# Editing a minibinder against a CHRD domain-containing protein

The target is a CHRD domain-containing protein from Armatimonadota, possibly a single domain of it.

Target sequence: MKSLYKHIGLLIGTAFFVGSTQAVLYTFSDPIDGLQEVPPNASPGSGTAFGTYDSSTMTLSIGTSASGLLGPVTAAHIHGPAVPGVSAGVVFPLSGATGSTSYSSADVFVLTPTHEAAFLGGLWYVNIHSSVFPGGEIRGQLHPVPVPEPGTMVALLLGAGIAARRRRK

Starting binder sequence: MASIEEIIRRALAQVRAVLAAGDLSDEEVQGERDMFASGFTDPADRREFERLFREVVREHRRRQ

Structure prediction before any mutation:
Amino acid sequence: MKSLYKHIGLLIGTAFFVGSTQAVLYTFSDPIDGLQEVPPNASPGSGTAFGTYDSSTMTLSIGTSASGLLGPVTAAHIHGPAVPGVSAGVVFPLSGATGSTSYSSADVFVLTPTHEAAFLGGLWYVNIHSSVFPGGEIRGQLHPVPVPEPGTMVALLLGAGIAARRRRK
Amino acid sequence: MASIEEIIRRALAQVRAVLAAGDLSDEEVQGERDMFASGFTDPADRREFERLFREVVREHRRRQ
Repeated sequence: MKSLYKHIGLLIGTAFFVGSTQAVLYTFSDPIDGLQEVPPNASPGSGTAFGTYDSSTMTLSIGTSASGLLGPVTAAHIHGPAVPGVSAGVVFPLSGATGSTSYSSADVFVLTPTHEAAFLGGLWYVNIHSSVFPGGEIRGQLHPVPVPEPGTMVALLLGAGIAARRRRK
Repeated sequence: MASIEEIIRRALAQVRAVLAAGDLSDEEVQGERDMFASGFTDPADRREFERLFREVVREHRRRQ
């Protein structure tokens, strides 16, 4: 039992460190508006692009919600790679219904490594096209941020507790 | 409902505004073409827009 206790303590610490370095979760919630368009415009339309990205599965979950556009939506996409103020082609179409002055969508995409580098680098944007602004009425640059891993704090606390138990012996 | 001809005219007006704001490289012009063309889901409308886009760029470059 004492040798198993020592091996379990070492294995737990090793497993937590290895597991913690393999998965990174990201979240984003970014405004969509006409000021971000190329060229900028004064559309009263506004919205939000929001969701999560799991780098261990390379899976992006993205929702959009927008309203108050001047014209009916004709298309919506993720575009890139482009910095703010630069235009680029389509990466993915968004699945929302067109033809209204509001727009909503929910999509899941599996990324390639090239996609991931551009997305995590802030080079992707959502663009909502309308009949009034066919190149895009409102745009939202995506800014994914890391979510702290919950297991990192638990691993540190478990490691300290196991080390304290070893000293009692 | 705006006609497709009116939508194309609006797209070209946006393109002219982008071109007027600064000198674009060939690569930057292609990025604008790709973004604007993506707004036209019908292939015939997309082809007509792209034809007119090239004319607008050509006209702009002559005036420089």

Both the structures and the changes in binding are predictions from a computational model, not measurements.

## I7E/R10L/A11N

What does I7E/R10L/A11N, in the binder's first helix, do to the starting design?

Prediction: Computed binding goes down sharply. Originally all three residues rest against target P134, with binder I7 also meeting target S131 and binder R10 hydrogen bonding to that serine's backbone. The variant cannot be placed reliably on the target, and no single edit can be blamed. The starting design remains the running best.

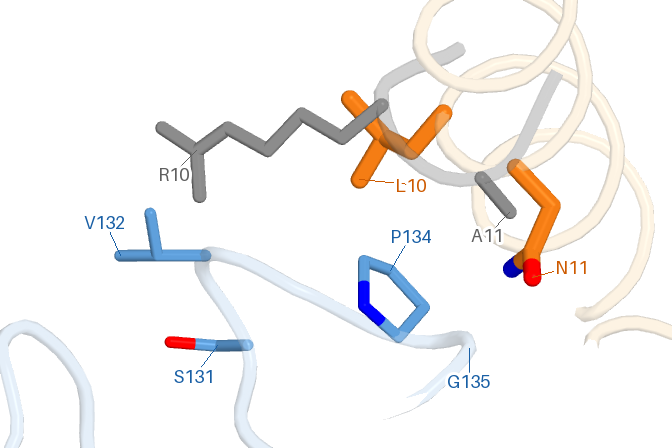
R10L and A11N near target S131, V132, P134 and G135, with old side chains gray, new ones orange and target residues blue. Here and below, any dashes link polar atoms that lie close in one sampled model; the description keeps to bonds found in a majority of the models.

## A11V

Does A11V, a small enlargement in the first helix, make a difference?

Prediction: The variant is far inferior by the score and is set aside. Binder A11 sits against target P134, whereas valine yields no dependable bound structure. Its branched side chain may need more room than the proline ring leaves.

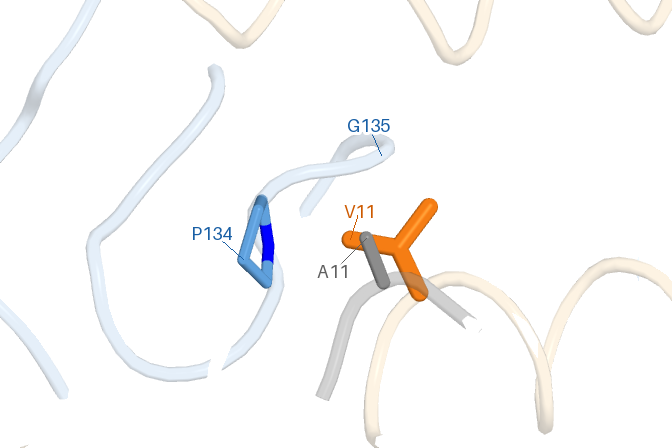
A11V beside target P134 and G135.

## I7V/R10Y/M35S

How does I7V/R10Y/M35S fare, with edits in both the first and second helices?

Prediction: It is predicted to diminish binding greatly and is dropped. In the running best, binder I7 and R10 cover the target loop from S131 to P134, while binder M35 lies against target H79, S87 and Y125. The new arrangement is too uncertain to show which patch suffers.

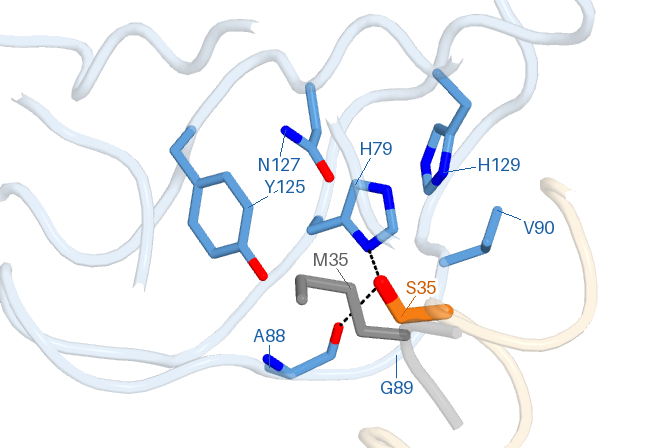
M35S with target H79, Y125, N127 and H129.

## A11F

What happens when A11F puts an aromatic ring on the first helix?

Prediction: The predicted effect is strongly negative, so alanine stays. Its contact with target P134 gives way to an uncertain placement of the binder. Aromatic rings often stack well on proline, but this result, like that for valine, suggests a lack of space.

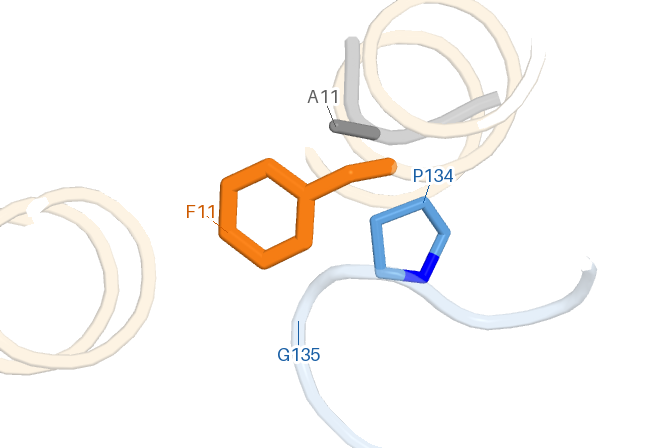
A11F overlaid on the running best's pose, near target P134 and G135.

## F40M

And F40M, which exchanges a ring for a flexible chain in a binder loop?

Prediction: Computed binding falls steeply, and phenylalanine is retained. Binder F40 only grazes target P134. Methionine makes no consistent target contact, and binder R10 also loses its packing against target V132. The ring may help hold neighboring interface residues in position.

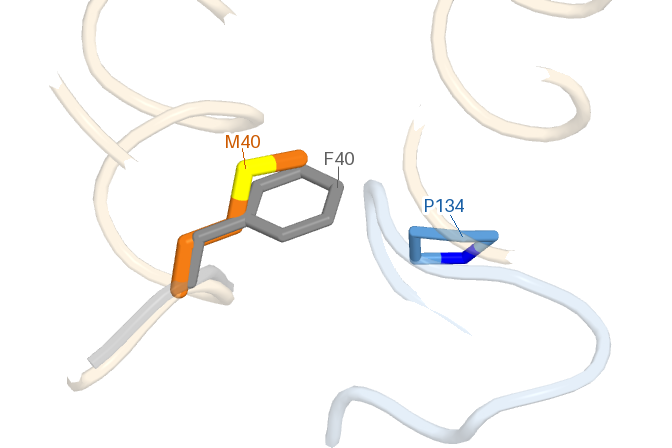
F40M shown with target P134.

## A11V/Q14F/E32R

Which way does A11V/Q14F/E32R move the score?

Prediction: The variant is far inferior to the running best, which stands. Binder Q14, on the first helix, touches target F133 and hydrogen bonds to the backbone of target G135 and G136, bonds a phenylalanine side chain cannot make. Binder E32, on the second, bonds to target S87. The new contacts are unresolved, and A11V, already costly alone, could account for the loss.

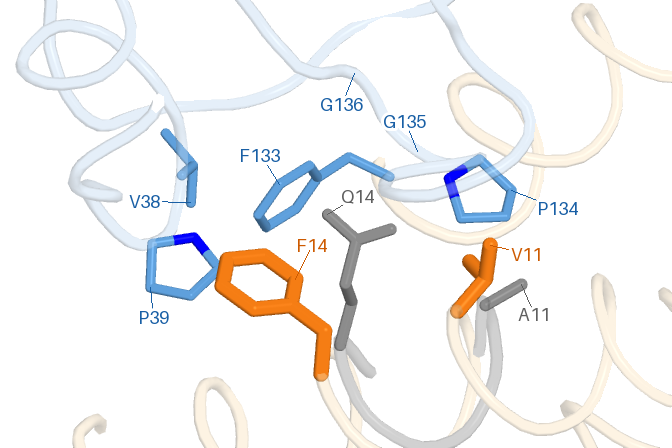
Q14F and A11V laid onto the running best's pose, with target V38, P39 and F133 to G136.

## V18E

What follows when V18E adds a negative charge to the first helix?

Prediction: The edit is predicted to diminish binding substantially and is not kept. Binder V18 nestles against target V38 and P39, while glutamate keeps only the valine contact. These nonpolar partners probably offer little to repay a carboxylate for shedding water.

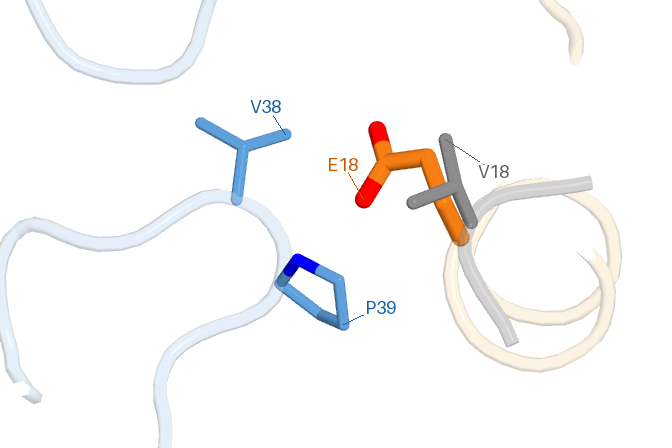
V18E next to target V38 and P39.

## M35F

How does the second helix respond to M35F, one hydrophobic residue for another?

Prediction: Computed binding goes down a long way, so methionine stays. Binder M35 fits against target H79, S87 and Y125, but the phenylalanine variant has no trustworthy placement. A rigid ring may be too wide for a space that a flexible chain can enter.

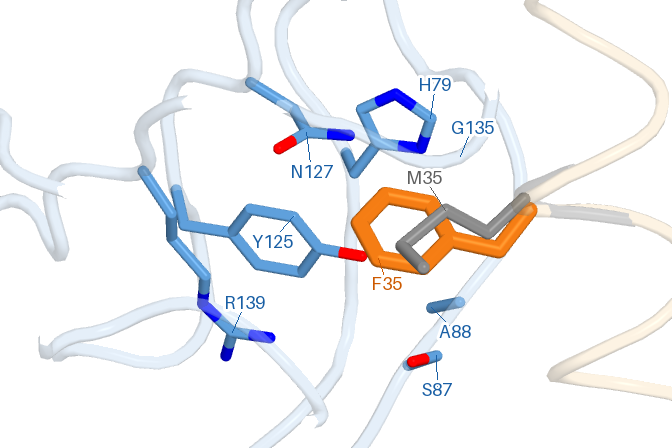
M35F superimposed on the running best's pose, among target H79, S87, Y125 and N127.

## A17D/D34N/M35F

What if that edit has company, as in A17D/D34N/M35F?

Prediction: The predicted effect is again strongly negative, and nothing carries forward. Binder A17 only brushes target P39, as binder D34 does target G89. The variant's contacts are uncertain, and because M35F is so damaging alone, little can be learned about its companions.

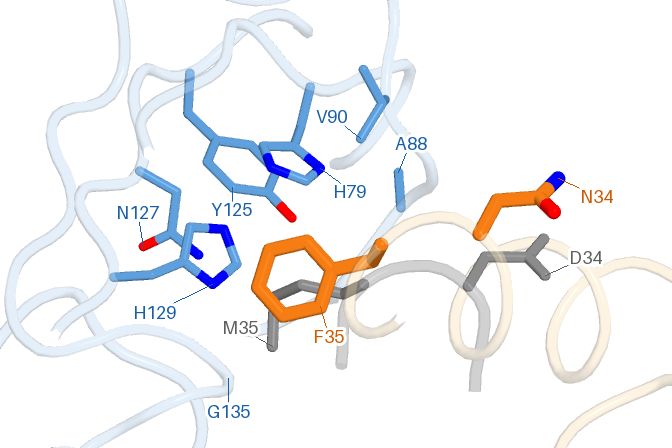
M35F and D34N with target H79, A88, V90 and Y125.

## R10Y

What does R10Y, in the first helix, do by itself?

Prediction: By the score it is far inferior, and arginine remains. Binder R10 lies along target V132 and P134 and hydrogen bonds to the backbone of target S131. With tyrosine, no convincing complex emerges. Arginine's long, flexible stem and donor-rich tip plausibly do two jobs that a stiff ring cannot combine here.

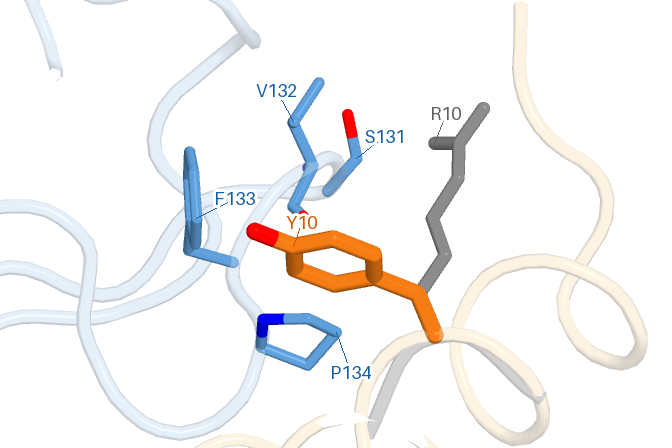
R10Y overlaid on the running best's pose, beside target S131 to P134.

## E32M

What comes of removing a charge from the second helix with E32M?

Prediction: Computed binding drops heavily, and the edit is discarded. Binder E32 both touches and hydrogen bonds to target S87. Methionine is similar in length but a poor acceptor, so losing that bond is a reasonable explanation, though the variant's structure is too uncertain to confirm it.

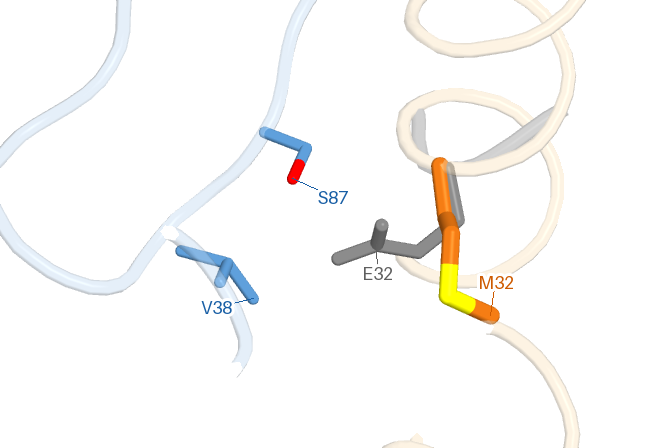
E32M laid onto the running best's pose, with target V38 and S87.

## I7H/Q14M/G31L

Where does I7H/Q14M/G31L stand against the running best?

Prediction: It is far inferior by the score and is left behind. The edits replace binder I7 against target S131 and P134, remove the hydrogen-bonding amide of binder Q14, and add bulk where binder G31 skims target S87 and A88. Without a reliable complex, their effects cannot be separated.

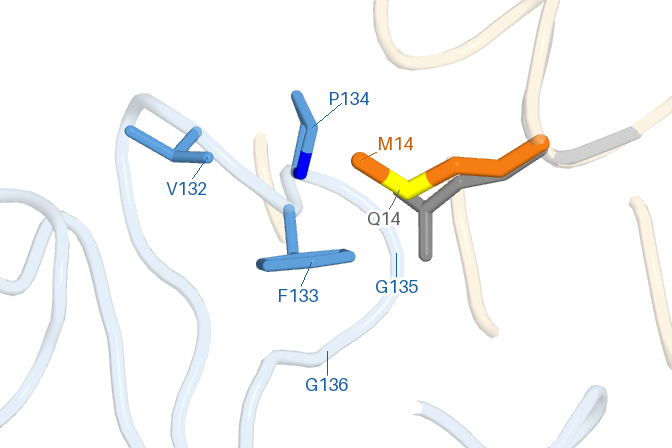
Q14M superimposed on the running best's pose, along target V132 to G136.

## G31P

What is the effect of G31P, which puts proline in the second helix?

Prediction: It is predicted to diminish binding severely, so glycine stays. Proline still skims target S87 and A88, and now G89 too. Binder M35 gains target G135, and binder S38 gains a backbone hydrogen bond with target H77. However, packing is lost between binder V18 and target V38, binder E32 and target S87, and binder M35 and target H79. Proline may distort the helix and shift how the binder sits.

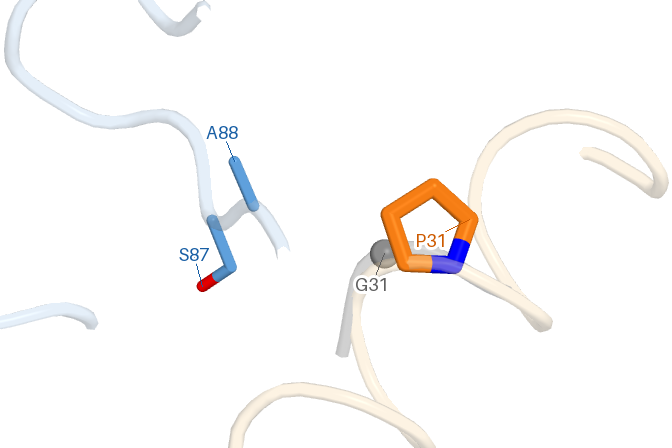
G31P beside target S87 and A88.

## A11T/E32F/M35L

How does A11T/E32F/M35L, spanning both interface helices, turn out?

Prediction: The predicted effect is large and negative, leaving the starting design as the running best. Threonine adds a branch beside target P134, phenylalanine cannot keep the hydrogen bond to target S87, and leucine reshapes the side chain facing target H79 and Y125. Any of these could contribute, as the new contacts are unresolved.

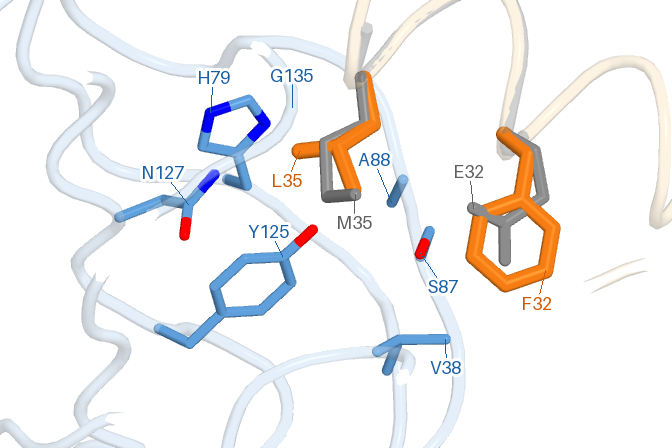
M35L and E32F overlaid on the running best's pose, near target H79, S87 and Y125.

## A11G/V18L/A20E

What happens with A11G/V18L/A20E, all in the first helix?

Prediction: Computed binding goes up, and this variant becomes the running best. Binder G11 only brushes target P134, where alanine packed against it. Binder L18 keeps valine's contacts with target V38 and P39, and binder position 20 has no consistent target contact before or after.

Elsewhere, binder Q14 trades a hydrogen bond to the backbone of target G135 for one to that of target V132. Binder M35 gains packing against target G135, and binder G39 forms a backbone hydrogen bond with target T74. Glycine may let the helix settle differently, or leucine may cover its patch more fully, but no edit can be credited alone.

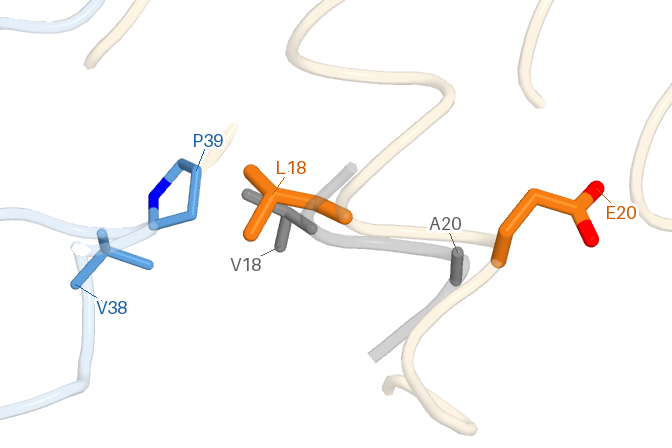
V18L and A20E with target V38 and P39.

## R10Y/L18K/S38D

On this new background, what does R10Y/L18K/S38D do?

Prediction: It is predicted to diminish binding greatly and is not adopted. R10Y is costly in the starting design, lysine brings charge to nonpolar target V38 and P39, and aspartate replaces binder S38, which hydrogen bonds to target H129 from the second helix. No dependable placement reveals which matters most.

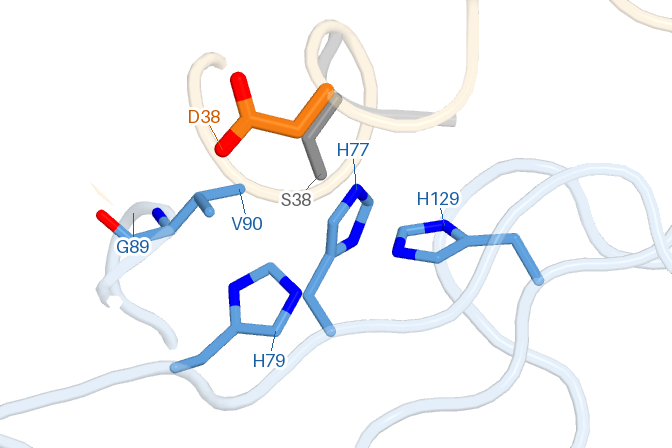
Binder edit S38D laid onto the running best's pose, near target H77, H79 and H129.

## R10V/L18Q/E32V

And how does R10V/L18Q/E32V compare?

Prediction: The variant is far inferior by the score, and the running best holds. Valine cannot reproduce the side-chain hydrogen bonds from binder R10 to the target S131 backbone or from binder E32 to target S87. Glutamine puts a polar group by target V38 and P39. All are plausible costs, although the variant's bound structure is uncertain.

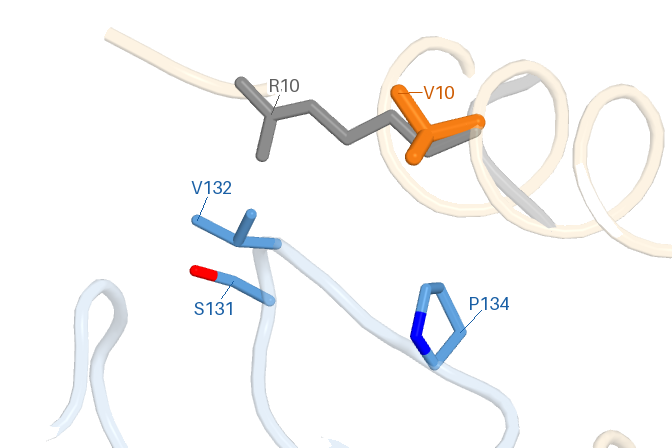
R10V superimposed on the running best's pose, with target S131, V132 and P134.

## M35T

What happens when M35T places a small polar residue on the second helix?

Prediction: Computed binding goes down sharply, and the edit is dropped. Binder M35 packs against target H79, S87, Y125 and G135. Threonine replaces all this with a hydrogen bond to the backbone of target A88, and binder E32 stops packing against target S87. The new bond apparently cannot repay those losses.

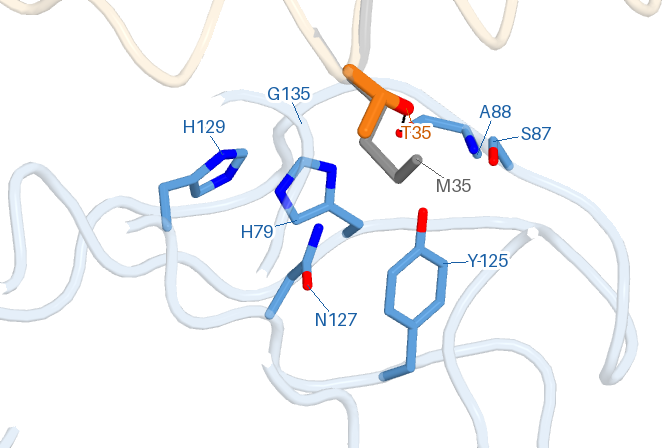
M35T among target H79, S87, A88, Y125 and G135.

## M35N

What happens when M35N places an amide at the same position?

Prediction: The edit is predicted to boost binding and joins the running best. Like methionine, binder N35 rests against target H79 and S87, but it also hydrogen bonds to target H79, Y125 and N127 and to the backbone of target G135. An amide both donates and accepts, and here it seems to reach partners that threonine misses. Geometry therefore appears to matter as well as polarity.

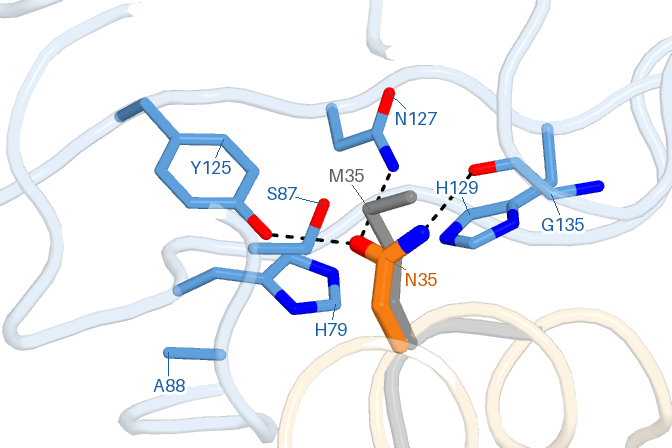
M35N among target H79, S87, Y125, N127 and G135.

## A11G/V18L/A20E/M35N

The overall best design carries A11G/V18L/A20E/M35N. It is far superior to the starting design by the score, and its interface is predicted with confidence.

Final binder sequence: MASIEEIIRRGLAQVRALLEAGDLSDEEVQGERDNFASGFTDPADRREFERLFREVVREHRRRQ

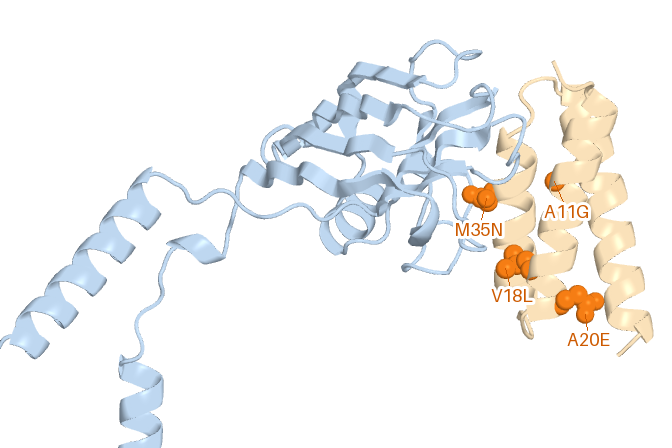
The whole final complex, with the target pale blue, the binder pale orange and the side chains that differ from the start as orange spheres.

## What does this target want from a binder?

Along the binder's first helix, the predictions favor a close fit to the target loop from S131 to G135. Binder I7 supplies nonpolar packing, while binder R10 and Q14 combine packing with hydrogen bonds to the target backbone. Of these, only R10 is tested alone. Binder position 11 appears to need a very small residue, and position 18 an aliphatic one against target V38 and P39.

On the second helix, they favor asparagine at binder position 35, bonding to target H79, Y125, N127 and G135. Around it, the best design keeps binder E32 bonded to target S87, binder S38 to target H129 and binder G39 to target T74. The rings of binder F36 and, in the following loop, F40 rest against target G135 and P134, respectively.

The predictions disfavor bulk at binder position 11, tyrosine at 10, negative charge at 18, proline at 31, methionine at 32 or 40, and phenylalanine or threonine at 35. Even residues that only graze the target deserve care, since editing them can disturb modelled contacts elsewhere.